# Single substitutions in a minibinder against a bacterial four-helix bundle protein

Target, a bacterial four-helix bundle protein: MSDNDDNRYIFPFEKLEVWQLAIDFADYILGLLESFPPNRHLRLVGQMEAAVSSISQNTAEGKGRQYKKEFIQILYIAQGSLYEVLTLTVIFRRRNLFKKEDTVKIWNDAEIIDRKIHGLIRSLKRKS

Starting minibinder, 63 residues: MPKFNWFEYAGRDPEFREIVLSLPGARYVIARMIERYEEMYDQDDPEVQENLRVGRELLAELS

In silico complex, binder last:
Amino acid sequence: MSDNDDNRYIFPFEKLEVWQLAIDFADYILGLLESFPPNRHLRLVGQMEAAVSSISQNTAEGKGRQYKKEFIQILYIAQGSLYEVLTLTVIFRRRNLFKKEDTVKIWNDAEIIDRKIHGLIRSLKRKS
Amino acid sequence: MPKFNWFEYAGRDPEFREIVLSLPGARYVIARMIERYEEMYDQDDPEVQENLRVGRELLAELS
């Protein structure tokens, strides 16, 4: 309890709210995938794992870019990955691999993340 | 790696479309998907225009 050595350096991308939300989003969805029967839909599961992790990776990579135009392009890529996650979520819902309440939560969380990405893109475009 | 195109699925799969139309926030998400598509892709490409047509129809249904 008295150990305060957990204090660590915070990279700039870790302070981005969208990155924090994308990490939590990925953790939630990866947890759902762990409940799938083994060897079922391995190709789609792999695509979901890649897409959901890509959102946080691209937001972190974009924050490290020197130029605003590069950051904007990477944010659009992150949006594409987010929309791929939403597509796969509906596919998994159709197959009864995701529950309705989990599907609704994923879509609600995705909306919040998308609003943050959109707001960032608009802010970067205004600053030229 | 295969790409997942949301508008393509929504345009050709009625059950997929029905699930999406029932989800909270669908109008907002579809509007943003359209905006991204307009920003990212060649507007003279007929495939881009077909995907945008599907998206706009979905947005109109949610209005």

The site lay on the target's helices. The binder's N-terminal region and second helix covered a largely nonpolar patch around target T87, V90 and I91, bordered by R94 and W107. Its third helix ran from target W107 past D114, H118 and Y83 to Y76.

All structures and effects on binding were computed, not measured. Each trial made one substitution in the baseline, the best design up to that point.

## Trial 1: R to P at position 32

Replacing R with P at position 32 lowered predicted affinity. In the third helix, R32 had rested against target D114 and H118, whereas the variant could not be placed reliably. Proline lacks a backbone amide hydrogen and may have disrupted the helix.

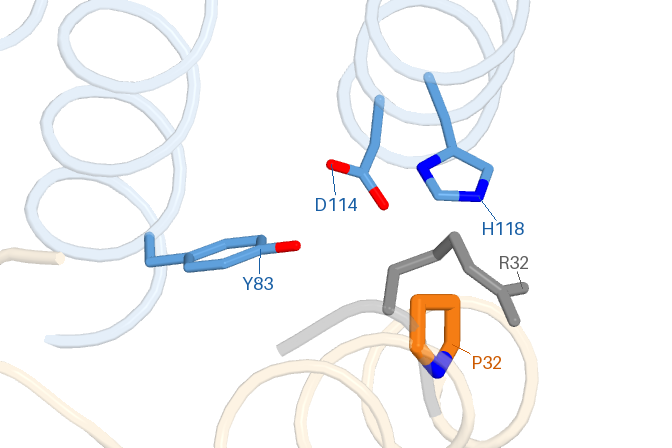
R (gray) to P (orange) at position 32, with target Y83, D114 and H118 in blue. In every panel, a dashed line is a polar contact in that particular model; only those that persist from model to model count as bonds in the text.

## Trial 2: E to T at position 15

E to T at position 15 left computed binding about the same. This second-helix residue lost its salt bridge to target R94 but still touched that side chain, suggesting that the charge pair contributed little. The baseline was retained.

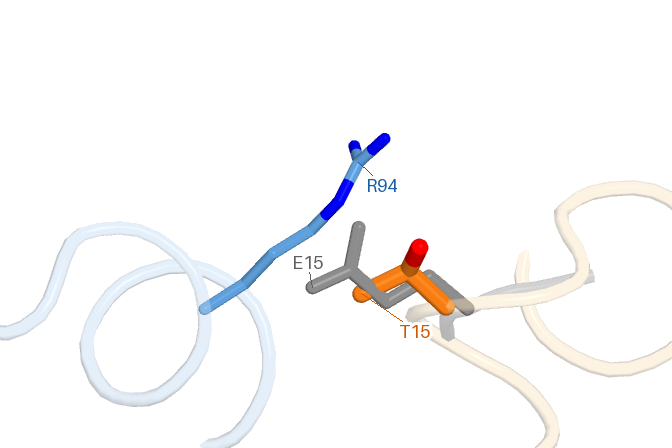
E to T at position 15, beside target R94.

## Trial 3: D to P at position 13

The modelled interface deteriorated with D to P at position 13. D13, in the loop before the second helix, had formed a salt bridge with target R94. The variant had no dependable binding geometry, so loss of charge could not be distinguished from a constraint on the loop.

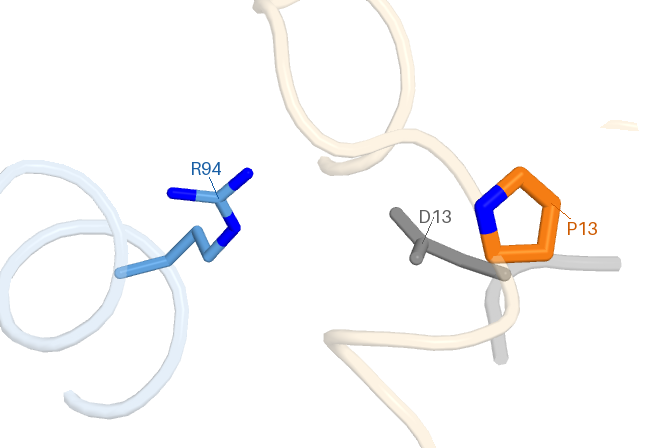
D to P at position 13, with target R94.

## Trial 4: E to I at position 15

Substituting I for E at position 15 made no appreciable difference by the score. I15 touched target R94 without the salt bridge, while other contacts shifted: binder V29 reached target L86, for example, and binder V20 left W107. The substitution was not kept.

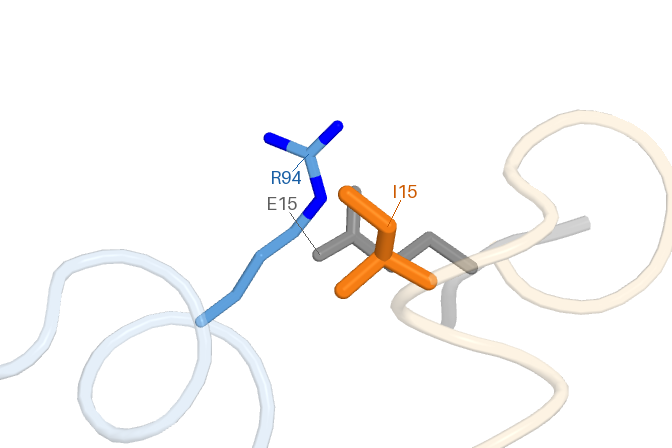
E to I at position 15, next to target R94.

## Trial 5: M to R at position 33

M to R at position 33 produced a predicted loss. M33 had lain against target Y83 from the third helix, and the variant's placement was uncertain. A long, charged side chain may have been hard to accommodate there.

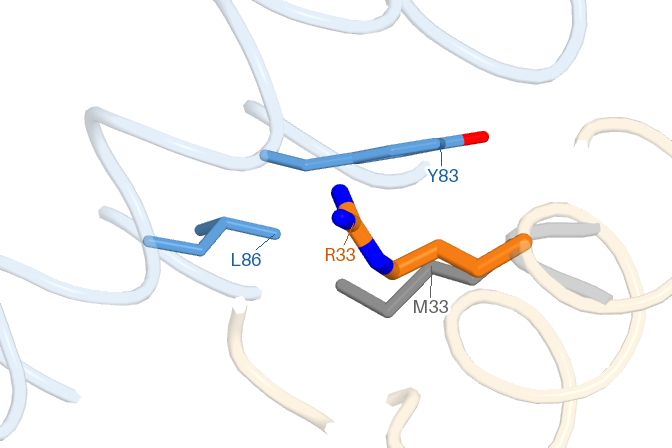
M to R at position 33, overlaid on the baseline pose, with target Y83 and L86.

## Trial 6: E to V at position 15

Predicted affinity was essentially unchanged by E to V at position 15, and the baseline stood. Like T and I, valine kept contact with target R94 without pairing charges. The position appeared to accept polar and nonpolar side chains alike.

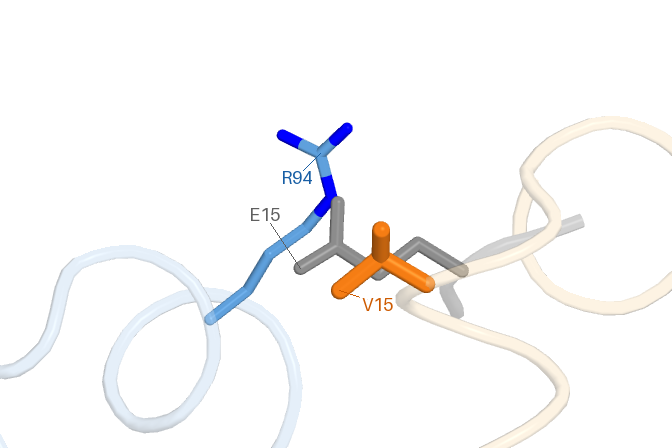
E to V at position 15, alongside target R94.

## Trial 7: P to M at position 24

With P to M at position 24, computed binding went down. P24 had contacted target V104 from the loop between the second and third helices. No reliable arrangement emerged for the variant; proline's rigidity may have helped to shape this turn.

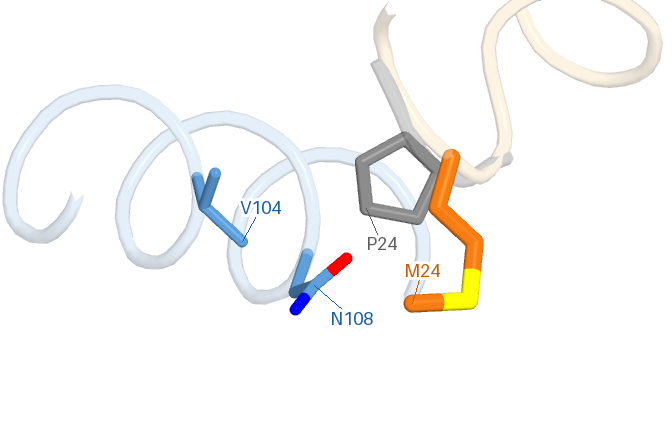
P to M at position 24, with target V104 and N108.

## Trial 8: E to S at position 35

E to S at position 35 was about level with the baseline by the score and was not adopted. E35, in the third helix, had only grazed target H118, and serine made no persistent contact. Elsewhere, a salt bridge from binder R32 to target D114 appeared and one from binder E39 to target K125 disappeared, possibly offsetting each other.

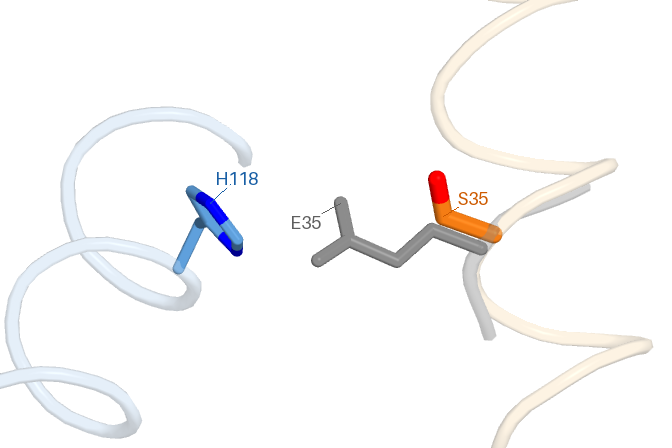
E to S at position 35, with target H118.

## Trial 9: F to E at position 16

Predicted affinity was lower after F to E at position 16. From the second helix, the ring had covered target T87, V90 and I91. The variant could not be positioned with confidence, plausibly because burying a carboxylate against this largely nonpolar surface is costly.

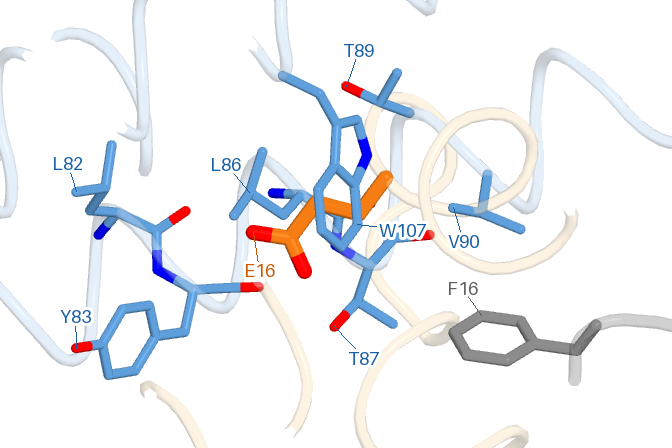
F to E at position 16, superimposed on the baseline pose, with target residues including L86, T87 and V90.

## Trial 10: L to A at position 23

L to A at position 23 was inferior by the score. This loop leucine had reached target T103, V104 and W107, and the variant's binding mode was unresolved. Alanine's methyl group was probably too small to fill the same space.

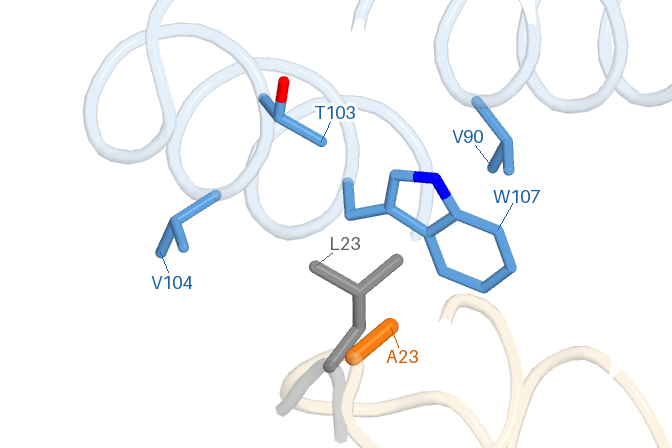
L to A at position 23, overlaid on the baseline pose, with target V90, T103, V104 and W107.

## Trial 11: V to I at position 29

V to I at position 29 gave a large predicted gain and became the baseline. In the third helix, valine had contacted only target W107. Isoleucine kept that contact and also reached L86, E111 and D114, while binder D13 settled against target R94. The extra carbon probably filled space beside W107 while preserving a branched, nonpolar side chain.

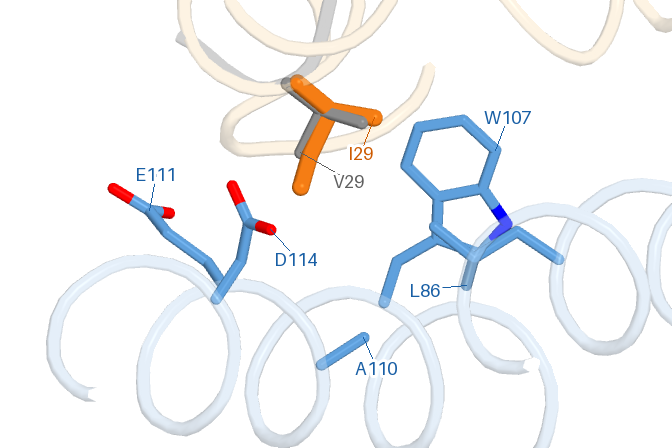
V to I at position 29, among target L86, W107, A110, E111 and D114.

## Trial 12: I to T at position 19

Computed binding fell with I to T at position 19. I19, in the second helix, had touched target V90, R93 and R94, of which threonine retained only V90. Binder L23 also lost contact with target V104. A hydroxyl group may have been a poor match for the nonpolar surface at V90.

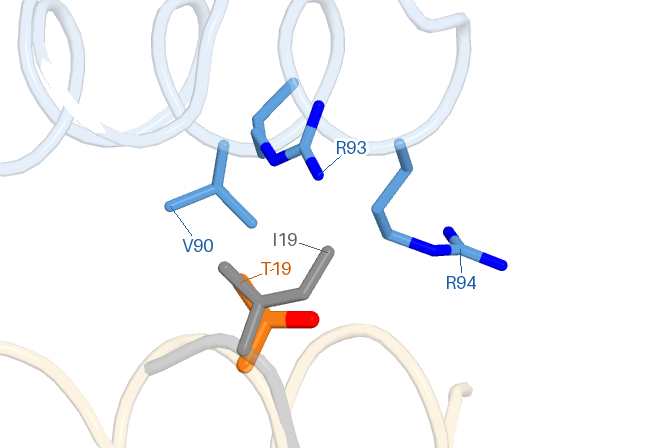
I to T at position 19, with target V90, R93 and R94.

## Trial 13: R to F at position 36

The modelled interface improved with R to F at position 36, which was carried forward. This third-helix residue gave up a hydrogen bond to the backbone of target Y76 but still lay against Y76, Q79, G80 and Y83. A flat, uncharged ring may have better suited the space that glycine left between the tyrosines. Binder Y28 also gained a hydrogen bond, and R32 a salt bridge, to target D114, which could have contributed.

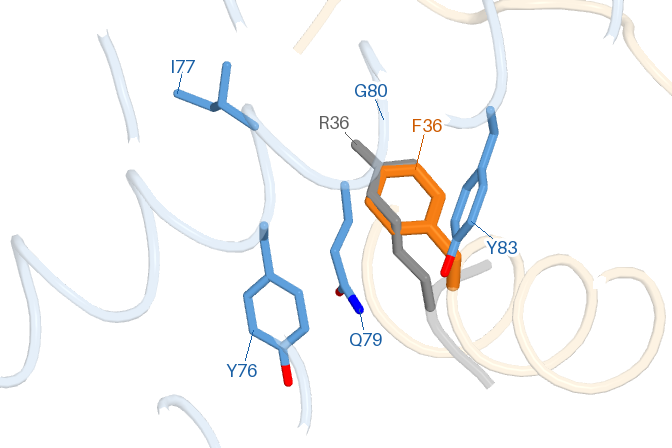
R to F at position 36, with target Y76, I77, Q79, G80 and Y83.

## Trial 14: R to Y at position 32

A predicted loss followed R to Y at position 32. Arginine had made a salt bridge with target D114 and a hydrogen bond with H118. Tyrosine touched D114, R115 and H118 but formed neither bond, and binder Y28 lost its contacts with target D114 and R115. Together with the proline result, this suggested that arginine's reach and polar end suited the location.

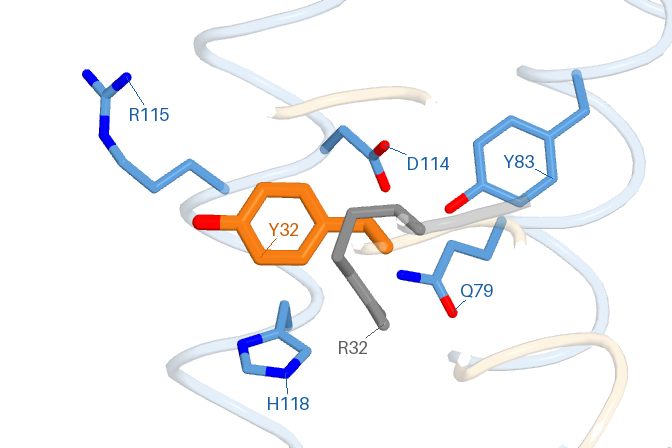
R to Y at position 32, with target residues including D114, R115 and H118.

## Trial 15: W to L at position 6

W to L at position 6 raised predicted affinity and entered the baseline. In the first helix, both residues contacted target T87 and W107, with leucine hydrogen bonding to T87 through its backbone. Binder F4 gained its own backbone hydrogen bond to T87 and contacts with target L44 and Q47, although binder R32 lost its salt bridge. The smaller side chain may have let the N-terminal segment sit closer.

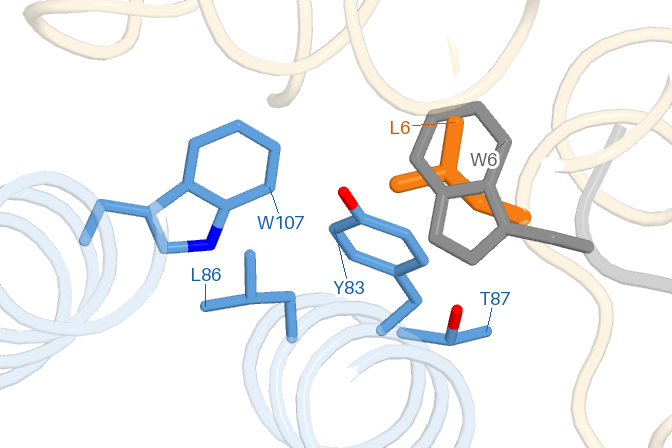
W to L at position 6, with target Y83, L86, T87 and W107.

## Trial 16: M to N at position 33

Computed binding held roughly steady with M to N at position 33, and methionine was retained. Asparagine preserved the contact with target Y83, which binder I29 now also reached. Polarity alone therefore seemed unlikely to explain the earlier result with arginine; its charge or size was more plausible.

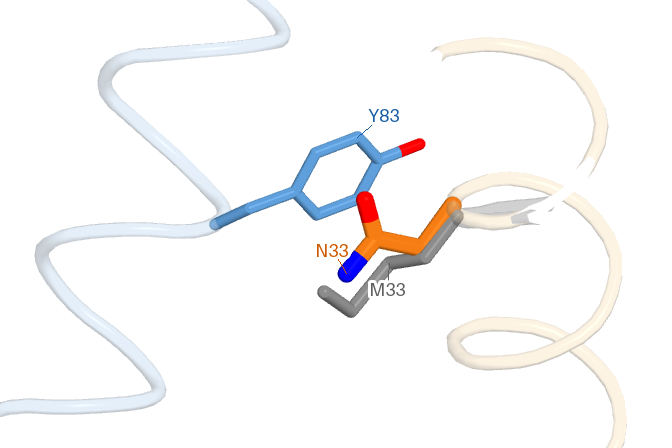
M to N at position 33, beside target Y83.

## Trial 17: L to I at position 6

L to I at position 6 brought neither a clear predicted gain nor a loss, so leucine stayed. Isoleucine maintained the backbone hydrogen bond to target T87 and the contacts with T87 and W107. Either branching pattern appeared to fit.

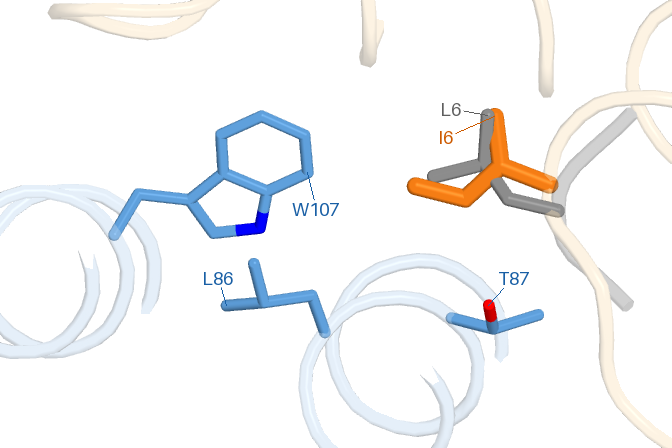
L to I at position 6, with target L86, T87 and W107.

## Trial 18: F to S at position 4

F to S at position 4 left predicted affinity similar and was not carried forward. This loop residue lost target L44, Q47 and I91, gained E84, and kept T87 and L88. The contacts did not readily explain why losing the ring cost so little, though the surviving backbone hydrogen bond to T87 may have mattered more.

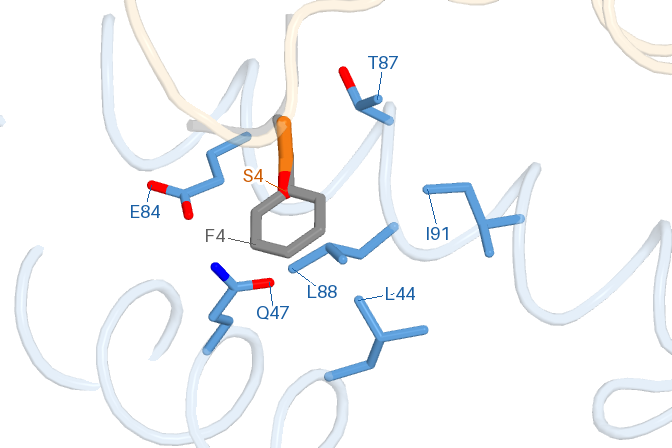
F to S at position 4, with target L44, Q47, E84, T87, L88 and I91.

## Trial 19: I to V at position 19

By the score, I to V at position 19 was comparable to the baseline, which was retained. Like threonine, valine kept target V90 and lost R93 and R94. Because the two are similar in size, threonine's polarity was the likelier cause of its predicted loss, although they were tested on different baselines.

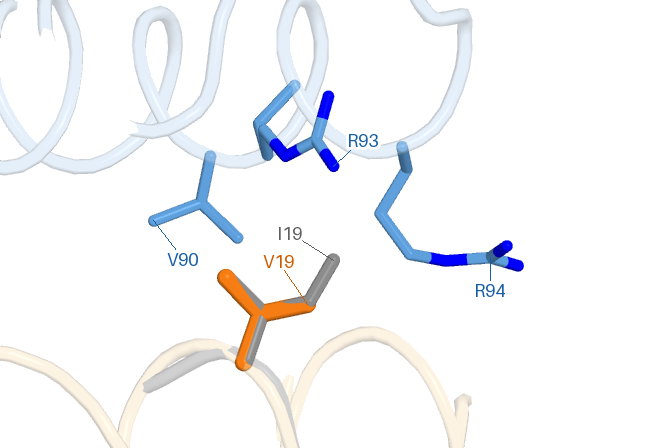
I to V at position 19, with target V90, R93 and R94.

## Final design and predicted preferences

The best design overall: MPKFNLFEYAGRDPEFREIVLSLPGARYIIARMIEFYEEMYDQDDPEVQENLRVGRELLAELS

It combined V to I at position 29, R to F at position 36 and W to L at position 6. Its interface was modelled with confidence, and its predicted affinity was far higher than that of the starting design.

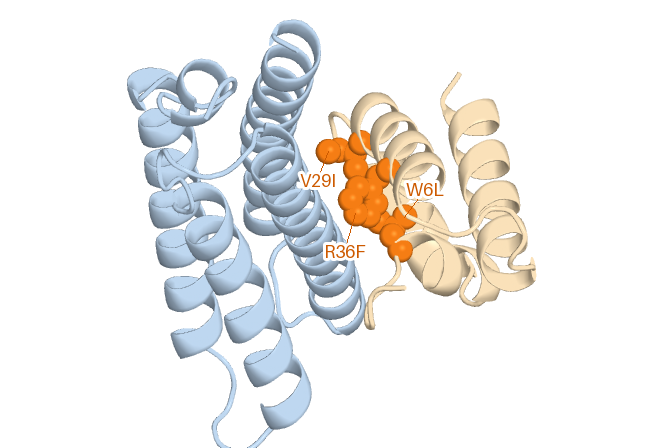
The final complex, with the target in pale blue, the binder in pale orange and the substituted side chains L6, I29 and F36 as orange spheres.

The predictions favored a binder with well-fitted nonpolar side chains: above all I29 against target L86 and W107, along with an aromatic F36 over target G80 and L or I in place of W at position 6. Binder F16, L23 and I or V at position 19 appeared to carry the contact from target T87 and V90 across to W107. R32 was preferred near target D114 and H118, and the loop residues D13 and P24 outperformed the one alternative tried for each. Binder positions 4, 15 and 35 tolerated the substitutions tested, and position 33 accepted uncharged M or N.

The predictions argued against introducing charge at binder positions 16 and 33, a hydroxyl at 19, a very short side chain at 23, tyrosine at 32, or proline at 13 or 32.